Designing a minibinder against a YCII-related domain-containing protein

The target is a YCII-related domain-containing protein from the Terrabacteria group.

Target sequence: MAYFVLKFVPHRPDFPADLSDAESSVMNEHFAYWQKRLKDGVAVVYGPVGDPAGVWGLAVVEVGAHADALALRDGDPVVAGGLGVTEVYPMLNALVR

Starting binder: MKRIVIDKRRQSVSRILRRVAREIRRFLRSTDDDEPIRVVVVFRTPKGEYEFTVRFDEDGNVYVEEASNPDPDARFLGFLLTWLILRLLRRRRR

In silico complex, binder last:
């Protein structure tokens, strides 16, 4: 098993203050998507990061290969819904609980 | 301290986000830069009230404190509002 960081960065600087109801529905799907991955053990941790340079969304995942992490990125409703981009980085010697 | 009460039964998410953003921005205009900041968000549901707190201390450390919240819709709103509040509290006004 390998570990990957998924970093979601919203396109708009006013995110989430300027979300429409339709975009909020996409965010609800995104929240449900990661809640399920947490429950299944695919996601190790999920949540917003209070970075002084701007808040972004973190998911750390445990998967079999890099391609599986890319599939998790592509399946995320915020990516498909065009709310931002998700960067994927391998963890290079993850220590876990 | 700023306390925001949300009755999620009849409010759209976009209205809640705009209201909270407006209230937080107004609150921050009245707050000194080195003053500790505490924002408490309370969700009213038929099963009770649930709350979370976002706090900045004097050193700029951020804490998010959440009571157990069994309501899935309140958890989602808490997630979005945490993102919003953290973005606004990073003291862009300086």
């Amino acid at each position: 098993m390998a570990y990957f960081v998924l970093k979601f960065v919203p396109h708009r600087p006013d995110f989430p203050a300027d979300l429409s109801d339709a975009e909020s529905s996409v965010m609800n799907e995104h929240f449900a998507y990661w809640q399920k991955r947490l429950k299944d053990g695919v996601a190790v941790v999920y949540g917003p990061v209070g970075d002084p340079a701007g808040v972004w969304g973190l998911a750390v995942v445990e998967v079999g290969a890099h391609a599986d992490a890319l599939a998790l990125r592509d399946g995320d409703p915020v990516v498909a819904g065009g709310l931002g981009v998700t960067e994927v980085y391998p963890m290079l010697n993850a220590l876990v609980r | 301290m700023k306390r925001i009460v949300i009755d999620k039964r009849r409010q759209s998410v976009s209205r809640i986000l705009r209201r909270v953003a407006r209230e937080i921005r107004r609150f921050l205009r009245s707050t000194d830069d080195d003053e500790p900041i505490r924002v408490v968000v309370v969700f009213r549901t038929p099963k009770g009230e649930y709350e979370f707190t976002v706090r900045f201390d004097e050193d700029g450390n951020v804490y998010v404190e959440e009571a157990s919240n069994p309501d899935p819709d309140a958890r989602f709103l808490g997630f979005l509002l945490t993102w919003l509040i953290l973005r606004l509290l990073r003291r862009r006004r300086r």

All structures and binding effects here are computational predictions, not experimental measurements.

The first trial changes the binder's glutamate 65 to tryptophan, leucine 86 to methionine and arginine 90 to tyrosine, for a predicted gain. Arg90 only grazed the target's Pro52, whereas Tyr90 lies against the loop residues Gly50, Asp51, Pro52 and Val55 and hydrogen-bonds to the Gly50 backbone. Positions 65 and 86 make little or no contact. The ring is the likeliest contributor, though this trial cannot separate the substitutions. All three are carried forward.

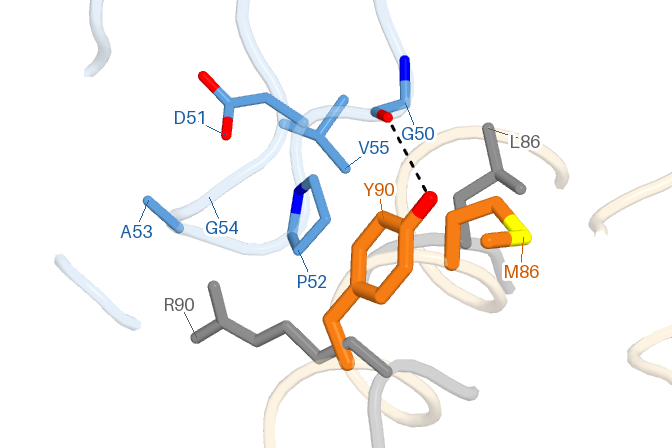
Arginine 90 to tyrosine and leucine 86 to methionine, with old side chains gray, new ones orange and the target's Gly50 to Val55 blue. These views use one predicted model apiece and draw its polar contacts as dashes; the description keeps to bonds found in a majority of the models.

Changing phenylalanine 76 to leucine, in the binder's second helix, brings a large predicted loss. Leucine still meets the target's Asn28 and Phe31 but not Met27, suggesting that this helical surface needs the broader aromatic ring.

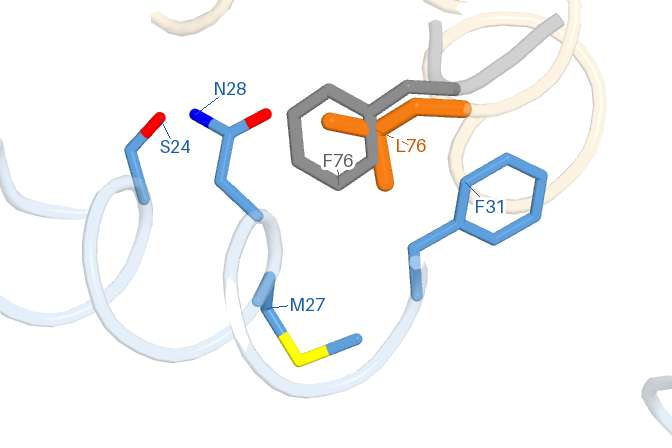
Phenylalanine 76 to leucine, near the target's Met27, Asn28 and Phe31.

Together, valine 13 to proline, leucine 17 to valine and methionine 86 to leucine are predicted to be harmful. Val17 keeps the contact with the target's Leu19 and position 86 stays marginal, but Pro13 only brushes the target's Ser24. The binder's Ser14 also loses its backbone hydrogen bond to Asp21. Proline may distort the start of the first helix, although its effect is not isolated.

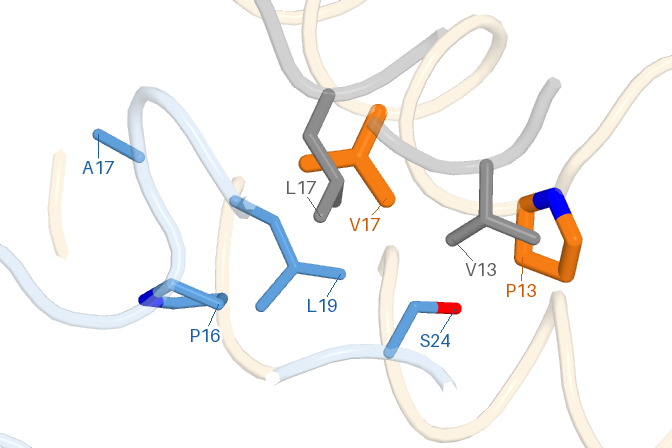
Valine 13 to proline and leucine 17 to valine, near the target's Leu19 and Ser24.

Phenylalanine 79 to asparagine gives a large predicted loss, and the binder can no longer be placed reliably. The ring sat among the target's Met27, His30, Phe31, Tyr46 and Pro48, a mostly hydrophobic site that a small polar amide probably cannot fill.

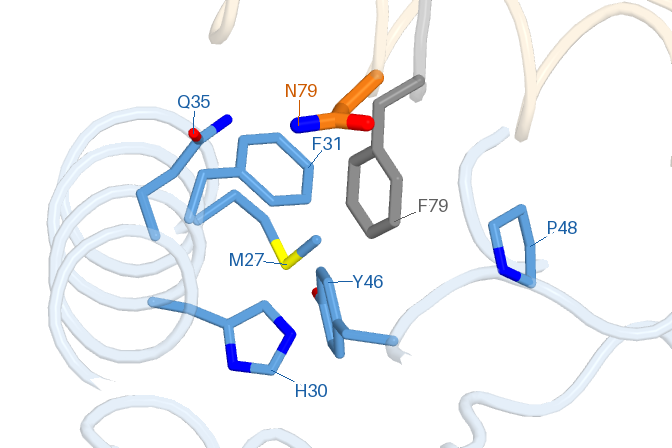
Phenylalanine 79 to asparagine, among the target's Met27, His30, Phe31, Tyr46 and Pro48.

Replacing arginine 87 with serine is predicted to be helpful. A hydrogen bond to the target's Pro13 backbone gives way to light contact with Phe15 and Val55, while the binder's Arg25 gains a salt bridge to the target's Asp14. The shorter side chain may let the target's loop settle more comfortably. Ser87 joins the best design so far.

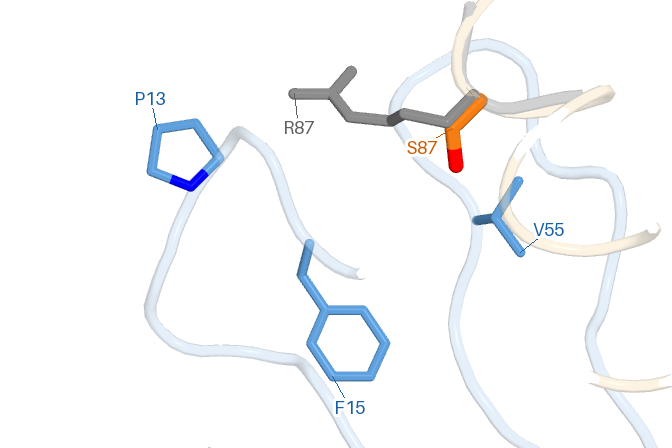
Arginine 87 to serine, near the target's Pro13, Phe15 and Val55.

A predicted loss follows from valine 13 to glutamine. Where valine rested against the target's Ser24, glutamine hydrogen-bonds to that residue's backbone and to Asn28. However, the binder's Ser14 loses its packing against Ser20 and Asp21 and its backbone bond to Asp21, which may outweigh the new bonds.

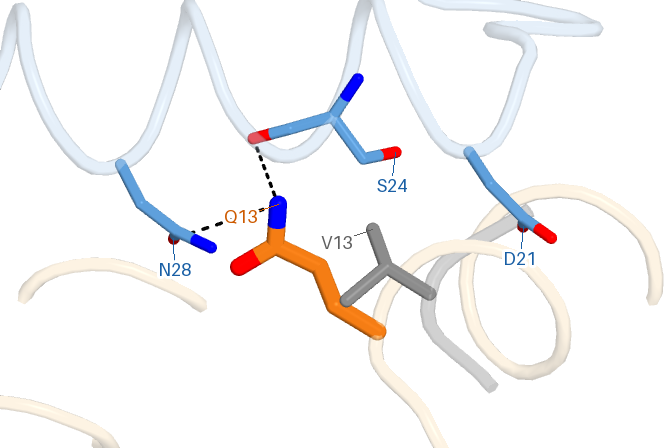
Valine 13 to glutamine, near the target's Asp21, Ser24 and Asn28.

Alanine 21 to isoleucine, in the binder's first helix, is predicted to be harmful. Isoleucine firms up a faint contact with the target's Ala17, but the binder loses its Ser14 packing and its Arg25 salt bridge. The extra bulk may nudge the helix out of place.

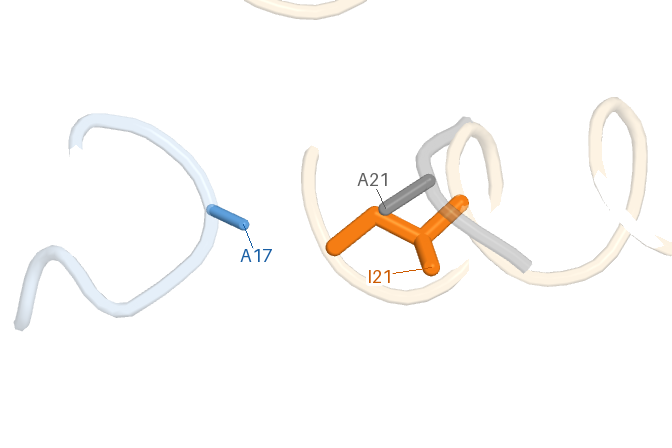
Alanine 21 to isoleucine, beside the target's Ala17.

Changing arginine 91 to alanine is predicted to be harmless, with no clear gain either, so arginine stays. A hydrogen bond to the target's Pro13 backbone and a salt bridge to Asp14 both disappear. Such polar contacts may be worth little when water can replace them.

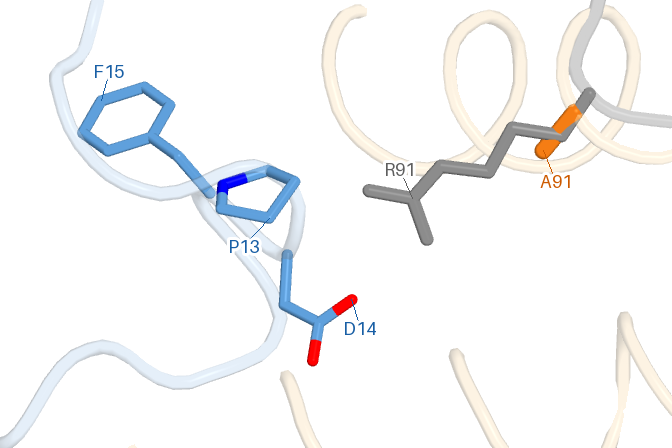
Arginine 91 to alanine, near the target's Pro13, Asp14 and Phe15.

With leucine 80 to phenylalanine, the predicted loss is large. Leucine met only the target's Met27, and the ring adds His30 and Phe31. Yet the binder's Phe79 loses Met27, Arg75 loses Phe31, and Ser14 loses its backbone bond to Asp21. The larger residue appears to crowd its neighbors off their partners.

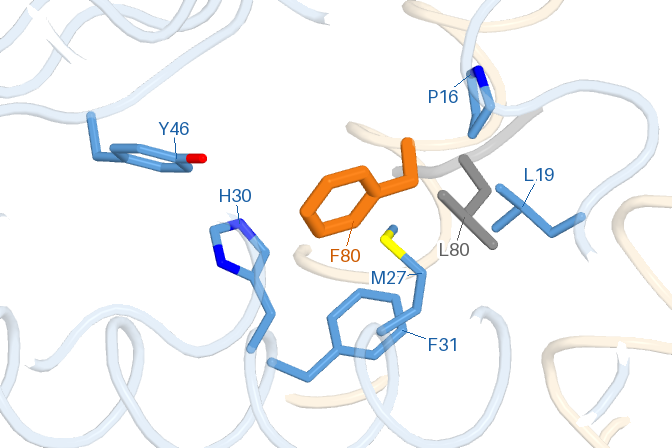
Leucine 80 to phenylalanine, near the target's Met27, His30 and Phe31.

Leucine 17 to serine is predicted to be very harmful. Hydrophobic packing against the target's Leu19 dwindles to glancing contacts with Pro16, Asp18 and Leu19, and the binder's Ser14 and Arg75 lose contacts too. Leucine probably helps anchor the first helix in a way that a small polar residue cannot.

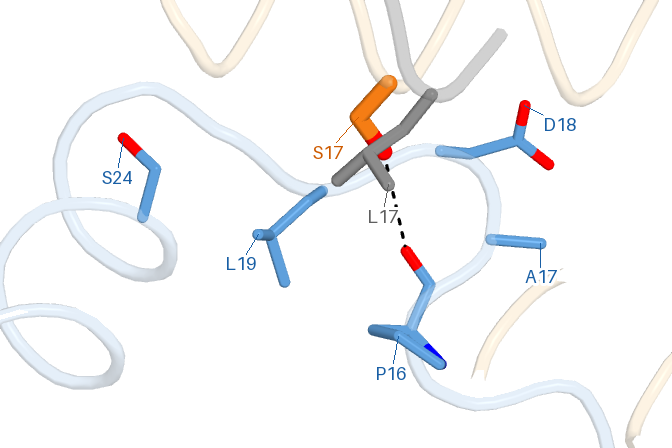
Leucine 17 to serine, near the target's Pro16, Asp18 and Leu19.

Combining alanine 21 to leucine, leucine 84 to tryptophan and tyrosine 90 to histidine produces a large predicted loss, leaving the binding arrangement uncertain. Ala21 and Leu84 both faced the target's Ala17, so enlarging both could overfill that space. Histidine also offers a smaller ring to the target loop around Pro52. The substitutions cannot be judged separately.

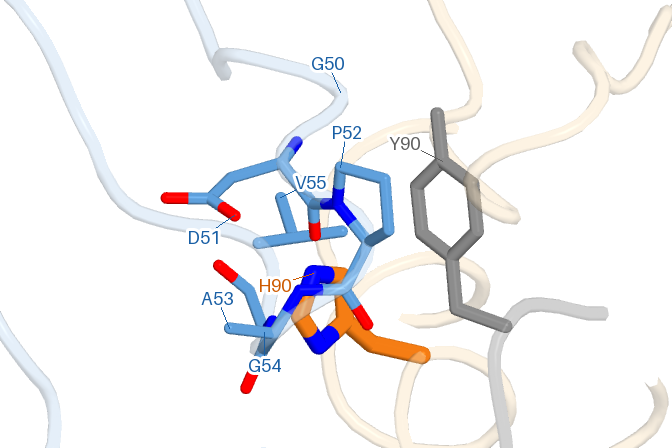
Tyrosine 90 to histidine, overlaid on the earlier design's pose beside the target's Gly50 to Val55.

Leucine 80 to glutamate is predicted to be strongly harmful, and no dependable model of the complex emerges. Leucine lay against the target's Met27, where burying a charge would probably be costly. Taken with the phenylalanine result, this suggests that both size and hydrophobicity matter here.

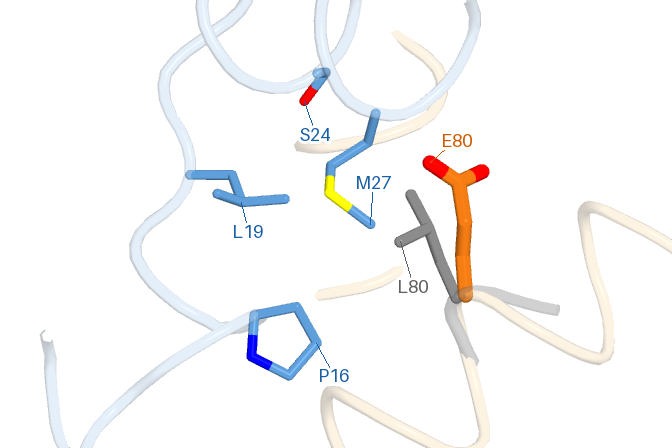
Leucine 80 to glutamate, overlaid on the earlier design's pose near the target's Leu19 and Met27.

Valine 13 to tyrosine makes no clear predicted difference and is not kept. Both side chains rest against the target's Ser24. Since tyrosine fits, bulk alone seems an unlikely reason for the earlier loss with glutamine.

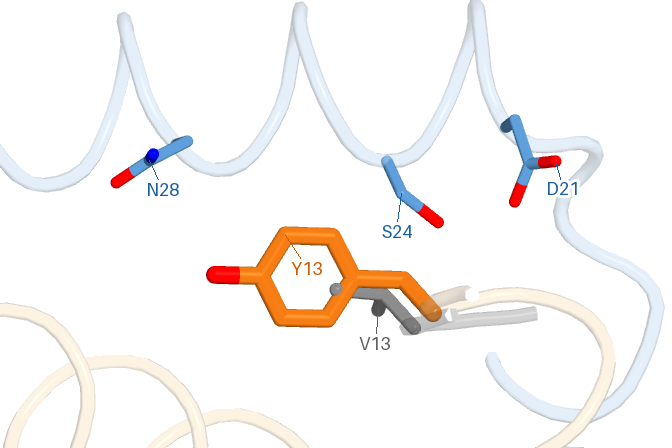
Valine 13 to tyrosine, near the target's Asp21, Ser24 and Asn28.

Arginine 92 to histidine, near the binder's C terminus, yields a predicted gain. Neither residue touches the target consistently, so the contacts do not explain the result. His92 becomes part of the best design so far.

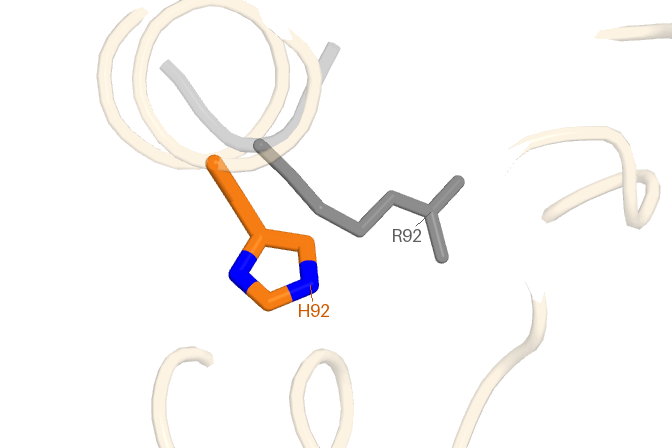
Arginine 92 to histidine, with no target residue close enough to show.

Changing phenylalanine 52 to glycine, in the binder's third strand, is predicted to be harmful. Neither residue has a lasting target contact. The cost may lie within the binder, since glycine removes side-chain packing and tends to destabilize strands.

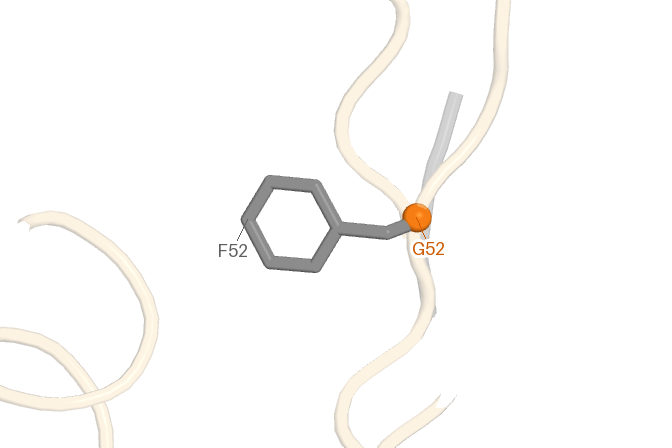
Phenylalanine 52 to glycine, with no target residue close enough to show.

Isoleucine 4 to valine, phenylalanine 27 to tyrosine and proline 72 to glutamate are together predicted to be neutral. The original residues had no steady hold on the target, and the only new contact at these positions is Glu72 grazing the target's Gln35. None is carried forward.

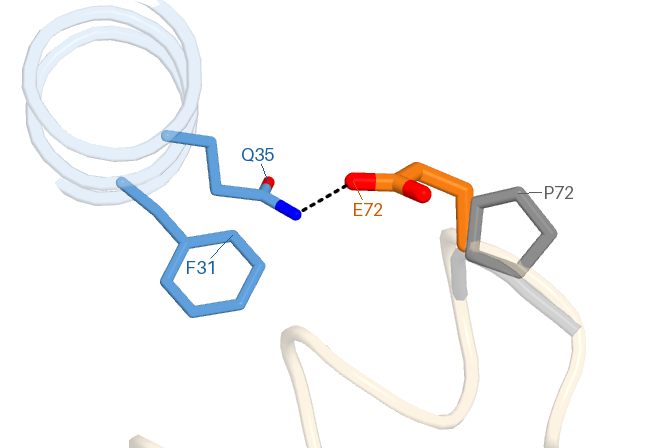
Proline 72 to glutamate, near the target's Phe31 and Gln35.

Returning tyrosine 90 to arginine causes a predicted loss. Arginine keeps the hydrogen bond to the target's Gly50 backbone but gives up the packing along Gly50, Asp51, Pro52 and Val55, and the binder's Arg25 salt bridge also goes. This single substitution supports a role for Tyr90 in the first trial's gain, probably through its flat ring.

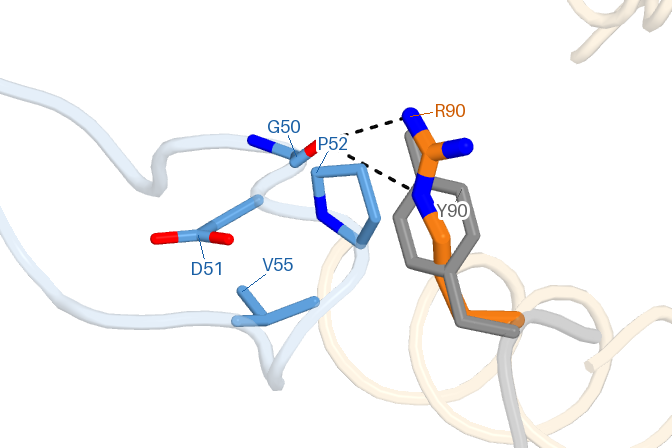
Tyrosine 90 to arginine, beside the target's Gly50, Asp51, Pro52 and Val55.

Serine 14 to alanine, arginine 18 to isoleucine and arginine 91 to tyrosine bring a large predicted loss. Ser14 lay against the target's Ser20 and Asp21 and hydrogen-bonded to Asp21, whereas alanine only skims Leu19 and Ser24. Position 18 stays peripheral, and Tyr91 trades a hydrogen bond for packing against the target's Pro13 and Asp14. Losing the serine is a plausible cause, but it is not tested alone.

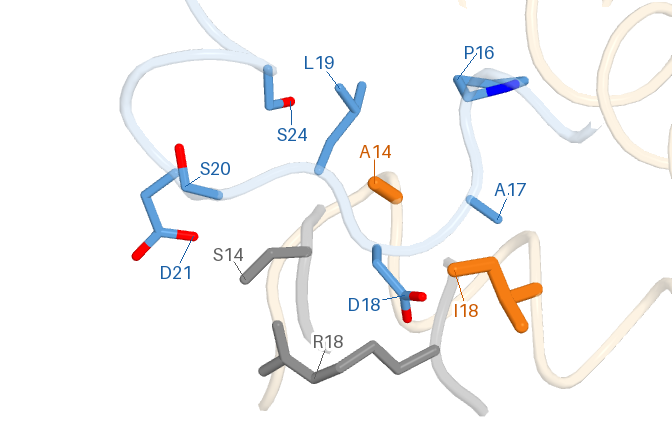
Serine 14 to alanine and arginine 18 to isoleucine, near the target's Leu19, Ser20, Asp21 and Ser24.

Phenylalanine 79 to alanine, leucine 80 to phenylalanine and leucine 84 to isoleucine are predicted to be very harmful in combination. Ala79 all but vacates the site around the target's Tyr46 and Pro48, Phe80 spreads to His30 and Phe31, and Ile84 keeps Pro16 but loses Ala17. The binder shifts, and its residues 12 to 14 lose contacts. A ring at position 80 does not seem to stand in for one at 79.

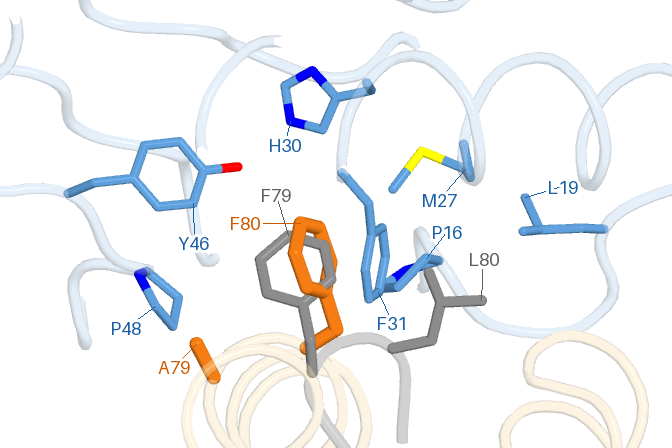
Phenylalanine 79 to alanine and leucine 80 to phenylalanine, near the target's Met27, His30, Phe31, Tyr46 and Pro48.

The best design overall carries Trp65, Met86, Ser87, Tyr90 and His92. It shows a large predicted gain over the start, and its interface is modelled with confidence.

Final binder: MKRIVIDKRRQSVSRILRRVAREIRRFLRSTDDDEPIRVVVVFRTPKGEYEFTVRFDEDGNVYVWEASNPDPDARFLGFLLTWLIMSLLYRHRR

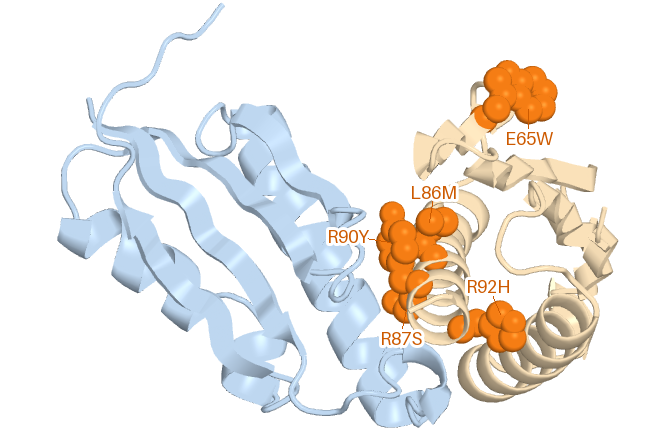
The final complex, with the target pale blue, the binder pale orange and side chains that differ from the start as orange spheres.

Against this target, the predictions favor a hydrophobic face on the binder's second helix. It needs aromatic Phe76 and Phe79 against the target's Met27 and Phe31, with Phe79 also reaching Tyr46 and Pro48, and a medium-sized aliphatic Leu80 against Met27. The binder's Trp83, never substituted, nests among target residues including Phe8, Phe15, Pro48 and Trp56, and Leu84 covers Pro16 and Ala17. Further along, serine is preferred to arginine at 87, and tyrosine at 90 suits the target loop around Pro52.

On the first helix, the predictions favor valine or tyrosine at 13, Leu17 against the target's Leu19, a small residue at 21 and, probably, Ser14 hydrogen-bonded to the target's Asp21. They argue against polar residues at binder positions 17, 79 and 80, extra bulk at 21 or 80, glycine at strand position 52, and new contacts that come at the expense of established ones.